Designing a minibinder for a bacterial HPr domain

The binder covers a largely helical surface of a bacterial HPr domain-containing protein, where methionine, valine and leucine side chains lie among polar groups and neighbouring loops. All structures and binding effects described here come from computation, and none has been measured.

Target sequence: MKRELVISNKLGLHMRAASKLVQMASGLDPEISLYCNSQSADAKSLLDVLQLAATQGTAIVIEARGSDAEEEADALDQLCNLVNDKFGEGE

Starting binder, 65 residues: MPNMTREEKYELLKRDAEEMIAQGKTLQEFLLSFVDEYVDKMELSEEEQLEMLVVNIAIWAELAQ

The two are predicted to dock like this:
Amino acid sequence: MKRELVISNKLGLHMRAASKLVQMASGLDPEISLYCNSQSADAKSLLDVLQLAATQGTAIVIEARGSDAEEEADALDQLCNLVNDKFGEGE
Amino acid sequence: MPNMTREEKYELLKRDAEEMIAQGKTLQEFLLSFVDEYVDKMELSEEEQLEMLVVNIAIWAELAQ
């Protein structure tokens, strides 16, 4: 299952935001991929996520591949909420 | 923690790496711990964060052999 969203926090997927995303994704059972600017990353790998260098205003796609659509949707809801909440950065 | 020297930062990270290796932790667990515990406390610039990430990887590689 895939969802498209926009990075909205000022610093983008910098070290702190990337760490929060990786920690959340690592606690989820589905395989999770990020797609940005014709690049892909394993959302459970800090180094992969950092290499995307996604900045504010960048469109990303999050993909979850799990046992069923409910598991995939739940994982995507949590990850999309984190991104849309600006990784808790207030800006 | 403000005003730590480069040597003090290195020794702290090396000690943490030794403890985490002894606990059977992975390199990624070590790197995530660095971000959670030290990035804000050491007041690292974005460039310094990447520099210290490389330092952490080098420490782990040396000790985990």

The binder presents its second and third helices to this surface. Each trial mutates the baseline, meaning the best design so far, and is compared with it.

Trial 1. How does V35I+Q49M alter the way the binder recognises the target?

Result: Predicted recognition worsens. In the baseline, V35 on helix 2 rests against target M15 and S19, and Q49 on helix 3 meets the same methionine. The variant has no reliable bound pose, so its contacts cannot show which mutation is responsible.

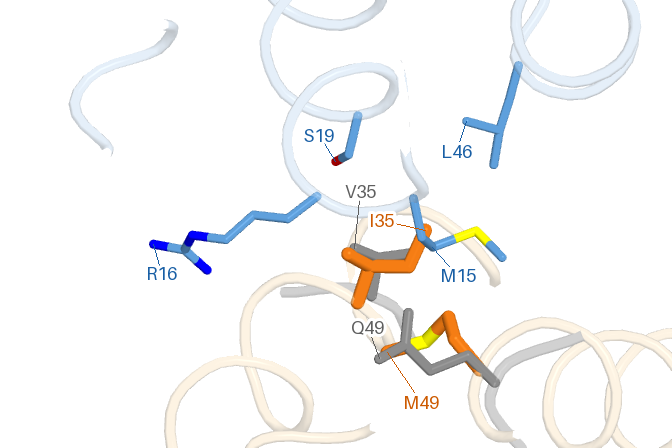
V35I+Q49M near target M15, R16, S19 and L46, with old side chains gray, new ones orange and target residues blue. Throughout, dashed lines are the polar contacts of just the one model drawn; a bond that most other predictions lack is treated as absent in the text.

Trial 2. How is the thermodynamic favourability of binding affected by L31F+L53M?

Result: It is predicted to go down. Binder L31 grazes target L46, while binder L53 lies against target M15. A bulky ring and a more flexible chain may fit less well than these leucines, but the variant's placement is uncertain.

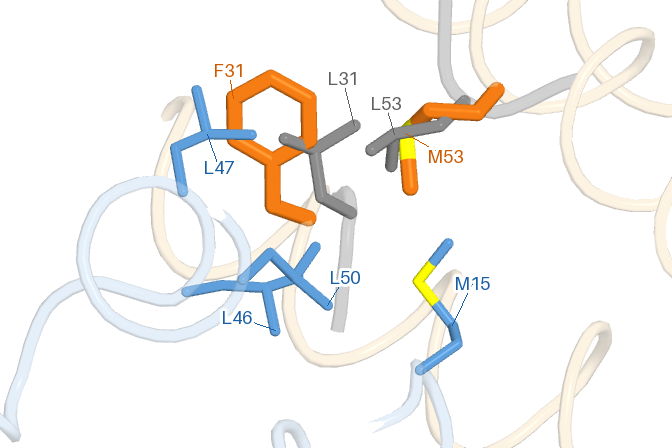
L31F+L53M overlaid on the baseline pose, with target M15, L46, L47 and L50.

Trial 3. What change in predicted affinity results from D40P+Q49L+L50F?

Result: Predicted affinity falls. Binder Q49 contacts target M15, while binder D40 and L50 only brush target R16 and M15, respectively. No dependable pose emerges afterwards. Proline could disturb helix 2, though its effect is not isolated.

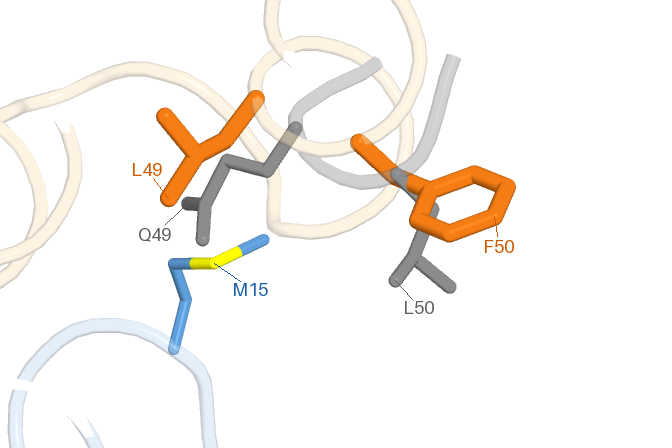
Q49L and L50F overlaid on the baseline pose, with target M15.

Trial 4. How does D36Y alter recognition of the target?

Result: Modelled recognition worsens. D36 on binder helix 2 hydrogen-bonds to target Q23. Tyrosine leaves the pose in doubt, perhaps because its large ring cannot reproduce the short polar link made by aspartate.

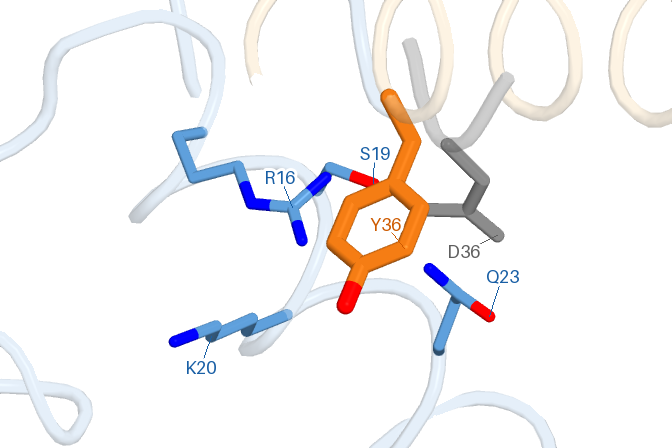
D36Y overlaid on the baseline pose, with target R16, S19, K20 and Q23.

Trial 5. How does E29D affect the favourability of binding?

Result: Computed favourability goes up, and E29D enters the baseline. The mutation shortens a helix 2 side chain while keeping its charge. Neither version touches the target consistently, so contacts do not explain the gain.

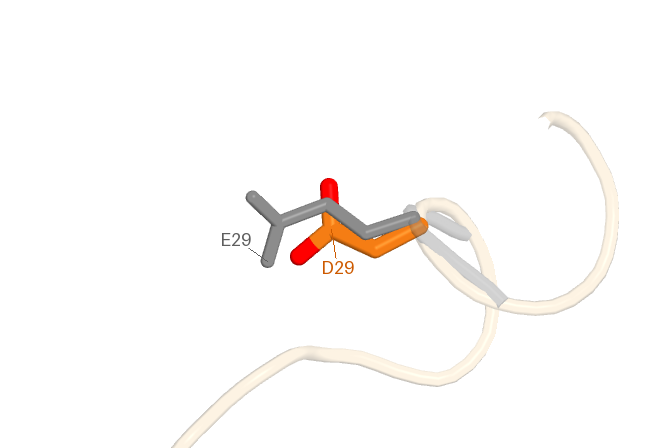
E29D, with no target residue close enough to draw.

Trial 6. What happens to predicted affinity with Q49L alone?

Result: Predicted affinity falls sharply. Binder Q49 lies against target M15, whereas the leucine variant cannot be placed reliably. Leucine might seem a natural partner for methionine, but glutamine's reach or polar tip may matter here.

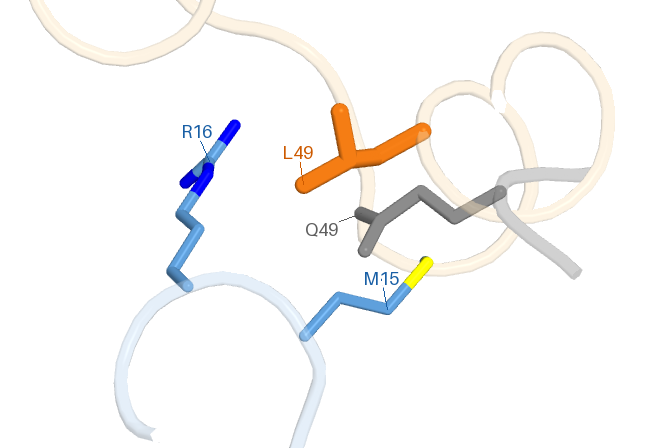
Q49L beside target M15 and R16.

Trial 7. How does Q49M alone alter recognition?

Result: Predicted recognition becomes much worse, with no trustworthy pose to show whether contact with target M15 survives. Methionine offers length but, like leucine, lacks an amide. Together, the two mutations suggest that glutamine's polarity is useful.

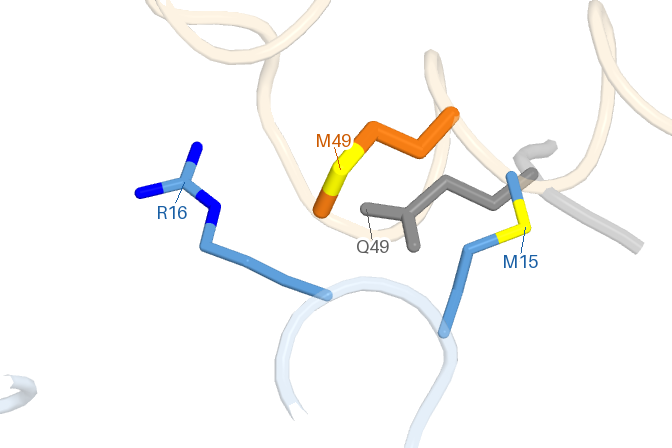
Q49M beside target M15 and R16.

Trial 8. How is the favourability of binding affected by Q28M+L50Y+L53G?

Result: It is predicted to drop steeply. Q28 on binder helix 2 hydrogen-bonds to the backbone of target K44 and L46 and leans on S45. Binder L53 and, marginally, L50 touch target M15. The new pose is unresolved. Losing the amide, adding a ring or loosening helix 3 with glycine could each contribute.

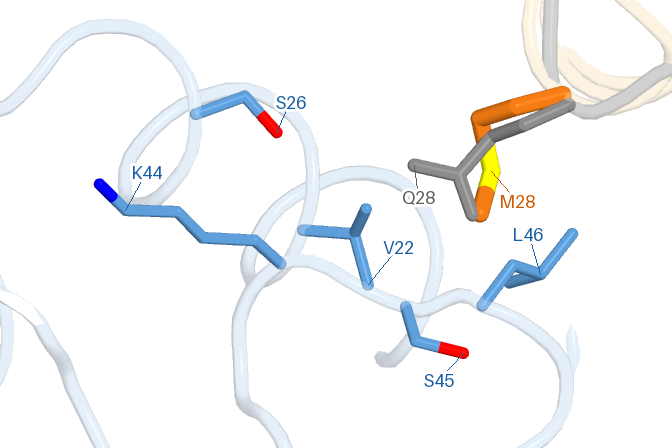
Q28M overlaid on the baseline pose, with target V22, S26, K44, S45 and L46.

Trial 9. How does predicted affinity respond to Q28M by itself?

Result: Predicted affinity falls sharply, and the binder's placement is again uncertain. Methionine cannot replace the amide's hydrogen bonds to the backbone of target K44 and L46, which probably help anchor the binder.

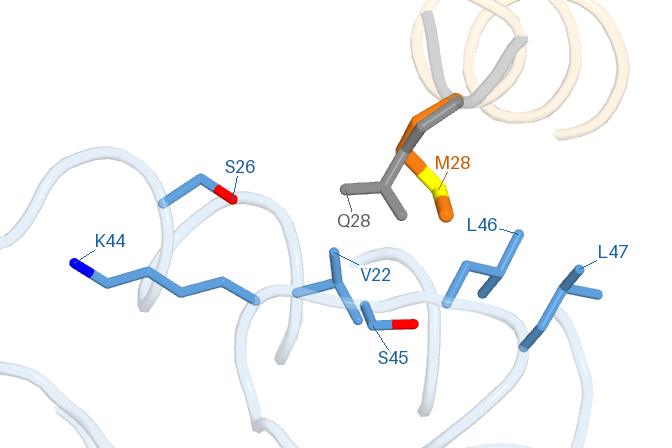
Q28M overlaid on the baseline pose, with target residues including K44, S45, L46 and L47.

Trial 10. How does Q28N alter the way the binder recognises the target?

Result: Predicted recognition improves, and Q28N is carried forward. Asparagine keeps the hydrogen bonds to the backbone of target K44 and L46. Packing against target S45 disappears, as does a hydrogen bond from binder E46 to target H14. The shorter amide may compensate by having less flexibility to give up on binding.

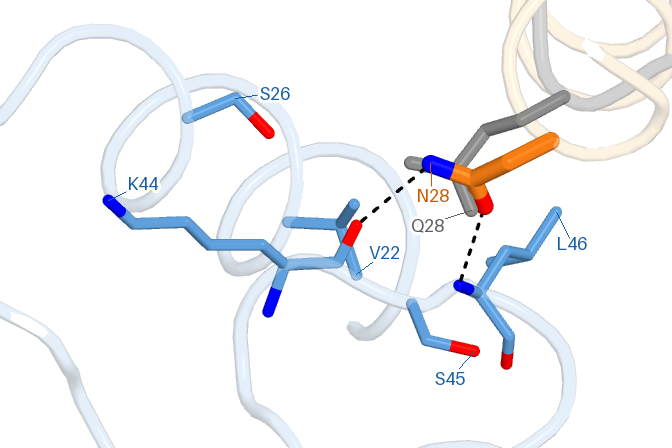
Q28N among target V22, S26, K44, S45 and L46.

Trial 11. What does S33F+K41R do to the thermodynamic favourability of binding?

Result: Computed favourability goes up, and both mutations join the baseline. Neither helix 2 position has lasting target contact before or after, although binder E46 regains its hydrogen bond to target H14. The benefit may be indirect and cannot be assigned to either mutation.

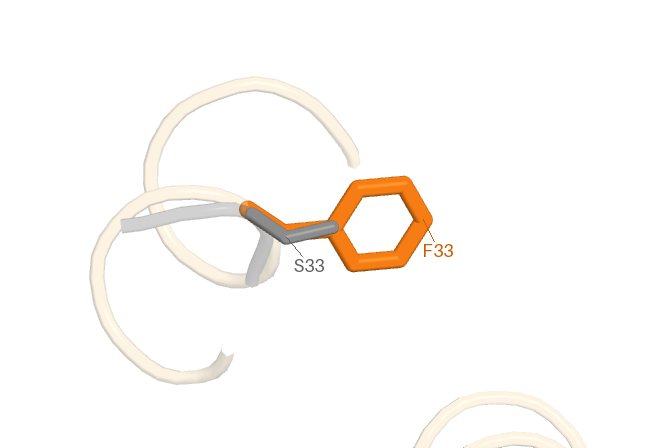
S33F, with no target residue near enough to show.

Trial 12. What change in predicted affinity follows from P2A?

Result: Predicted affinity holds roughly steady, and the baseline keeps P2. This position lies in the binder's N-terminal loop, where neither proline nor alanine engages the target consistently.

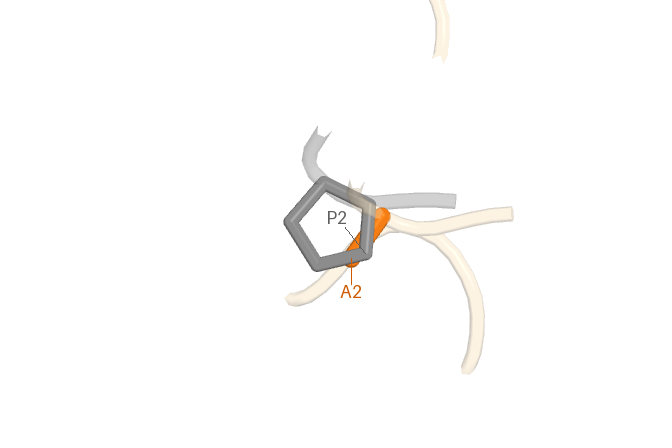
P2A, with no target residue within drawing range.

Trial 13. How does N28T+L53F alter recognition?

Result: Modelled recognition worsens greatly. In the baseline, N28 bonds to the backbone of target K44 and L46, and binder L53 now rests on target M15 and L47. The variant finds no convincing pose. Threonine may fail to reach that backbone, phenylalanine may crowd the hydrophobic patch, or both.

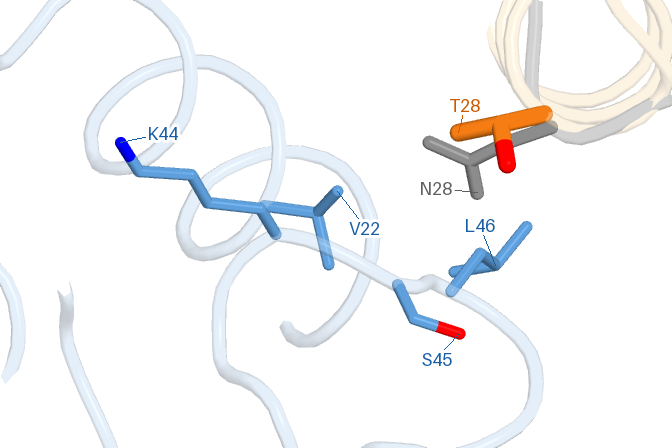
N28T overlaid on the baseline pose, with target V22, K44, S45 and L46.

Trial 14. How is the favourability of binding affected by M20A?

Result: It is predicted to go down. Neither side chain at this helix 1 position keeps contact with the target, so the interface offers no explanation. Trimming methionine might weaken the binder's own packing.

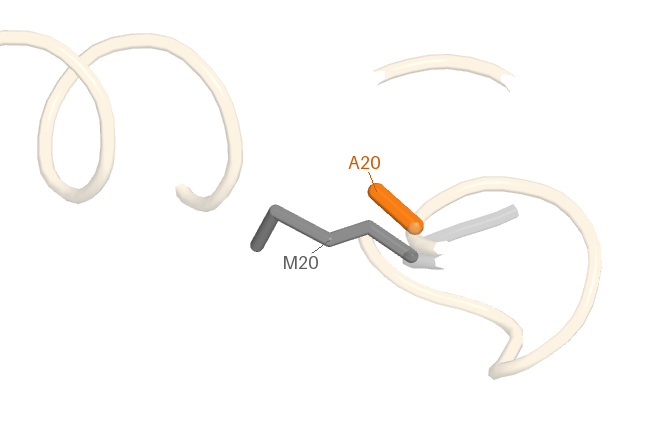
M20A, with no target residue close enough to draw.

Trial 15. What happens to predicted affinity with D40V?

Result: Predicted affinity falls steeply. In the current baseline, D40 on helix 2 forms a salt bridge with target R16. Valine still touches the arginine but cannot pair with its charge, a likely reason for the drop. The hydrogen bond from binder E46 to target H14 is also lost.

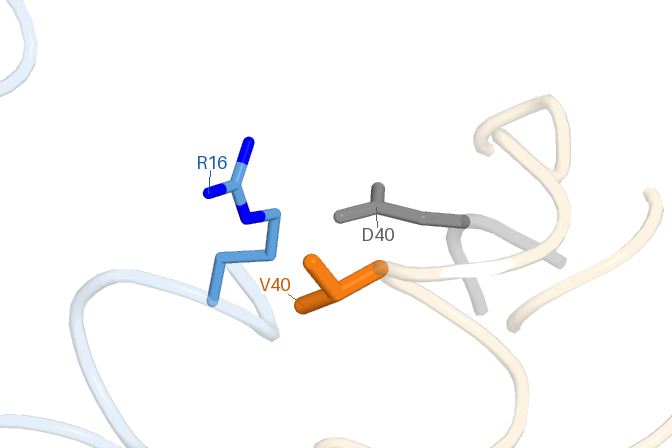
D40V beside target R16.

Trial 16. How does M1S+P2A+M42F alter recognition of the target?

Result: Predicted recognition improves, and all three mutations are kept. The first two lie in the N-terminal loop and the third in helix 2. None of these positions has steady target contact before or after, leaving the gain unexplained. P2A alone changed little, which points to the other mutations or to the combination.

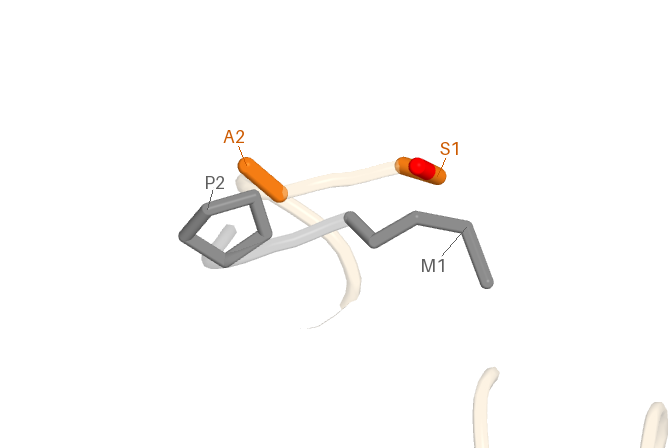
M1S and P2A, with no target residue near enough to show.

Trial 17. How does L31M+V35I affect the favourability of binding?

Result: Computed favourability drops sharply. Binder position 31 keeps its contact with target L47, position 35 keeps target M15 and S19, and both now reach target L46. Elsewhere, binder L50 settles against target M15, while binder L53 loses target L47. Added contact need not mean better fit, and here it may displace useful packing.

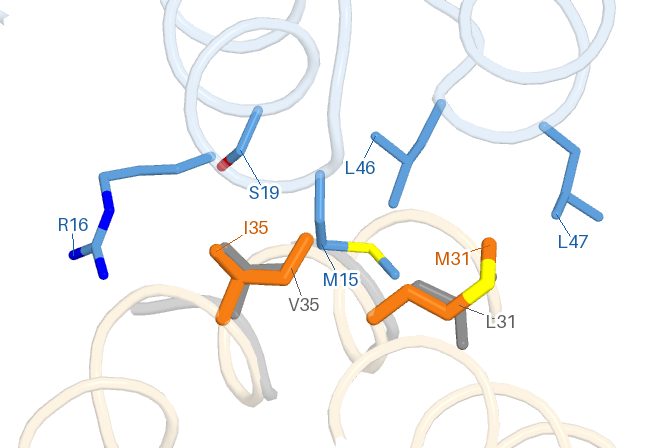
L31M+V35I among target M15, R16, S19, L46 and L47.

Trial 18. What change in predicted affinity results from V35Y+E46A+L50Y?

Result: Predicted affinity falls greatly. In the baseline, V35 sits against target M15 and S19, E46 on binder helix 3 touches and hydrogen-bonds to target H14, and binder L50 skims target M15. Alanine cannot make that side-chain bond and the tyrosines may be too large, but the pose is unreliable and the effects cannot be separated.

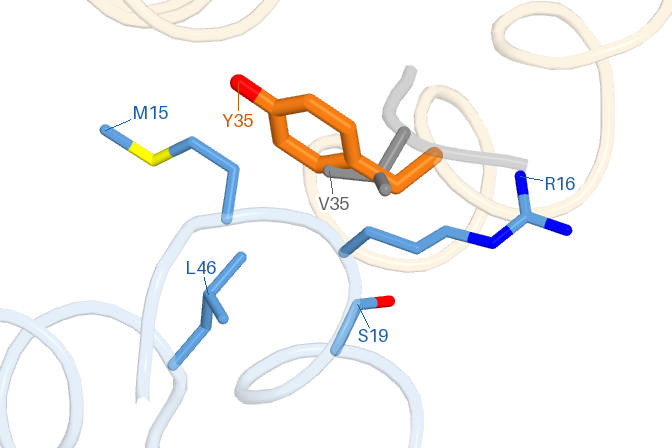
V35Y near target M15, R16, S19 and L46.

The best design overall comes from trial 16. It carries M1S+P2A+Q28N+E29D+S33F+K41R+M42F and is predicted to bind far better than the starting design, with a confidently modelled interface.

Final sequence: SANMTREEKYELLKRDAEEMIAQGKTLNDFLLFFVDEYVDRFELSEEEQLEMLVVNIAIWAELAQ

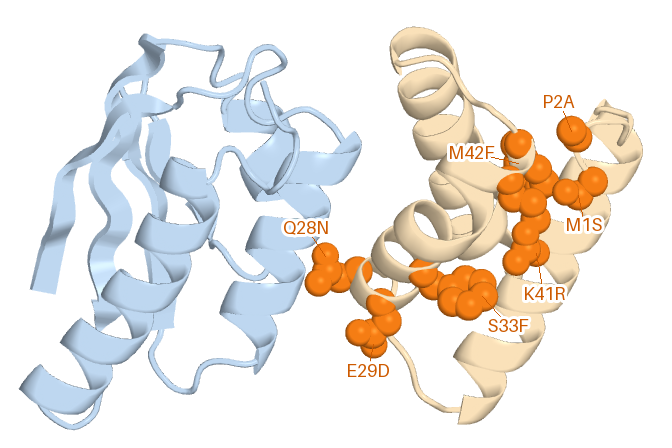
The whole final complex, with the target pale blue, the binder pale orange and side chains that differ from the start as orange spheres.

For this target, the predictions favour hydrophobic packing held in place by polar contacts. Binder position 28 does best with an amide that bonds to the backbone of target K44 and L46, with asparagine ahead of glutamine. Aspartate is favoured at binder position 36, facing target Q23, and at 40, facing target R16. Binder position 49 prefers glutamine to leucine or methionine, even against target M15. Binder E46 adds a hydrogen bond to target H14, though it is never mutated alone.

The packing comes from aliphatic side chains. Binder L31, L53 and I57 meet target L47, binder V35 and L53 meet target M15, and binder L32 spans target S19, V22, Q23 and L46. Of these binder residues, L32 and I57 are untested and the others are changed only in combinations, so their individual preferences are less certain.

The predictions argue against swapping the polar interface residues for hydrophobic ones and, more tentatively, against adding aromatic bulk to the contact face. Positions away from the target also deserve attention: the predictions favour retaining binder M20 and adopting E29D, S33F+K41R and M1S+P2A+M42F, although none makes steady contact with it.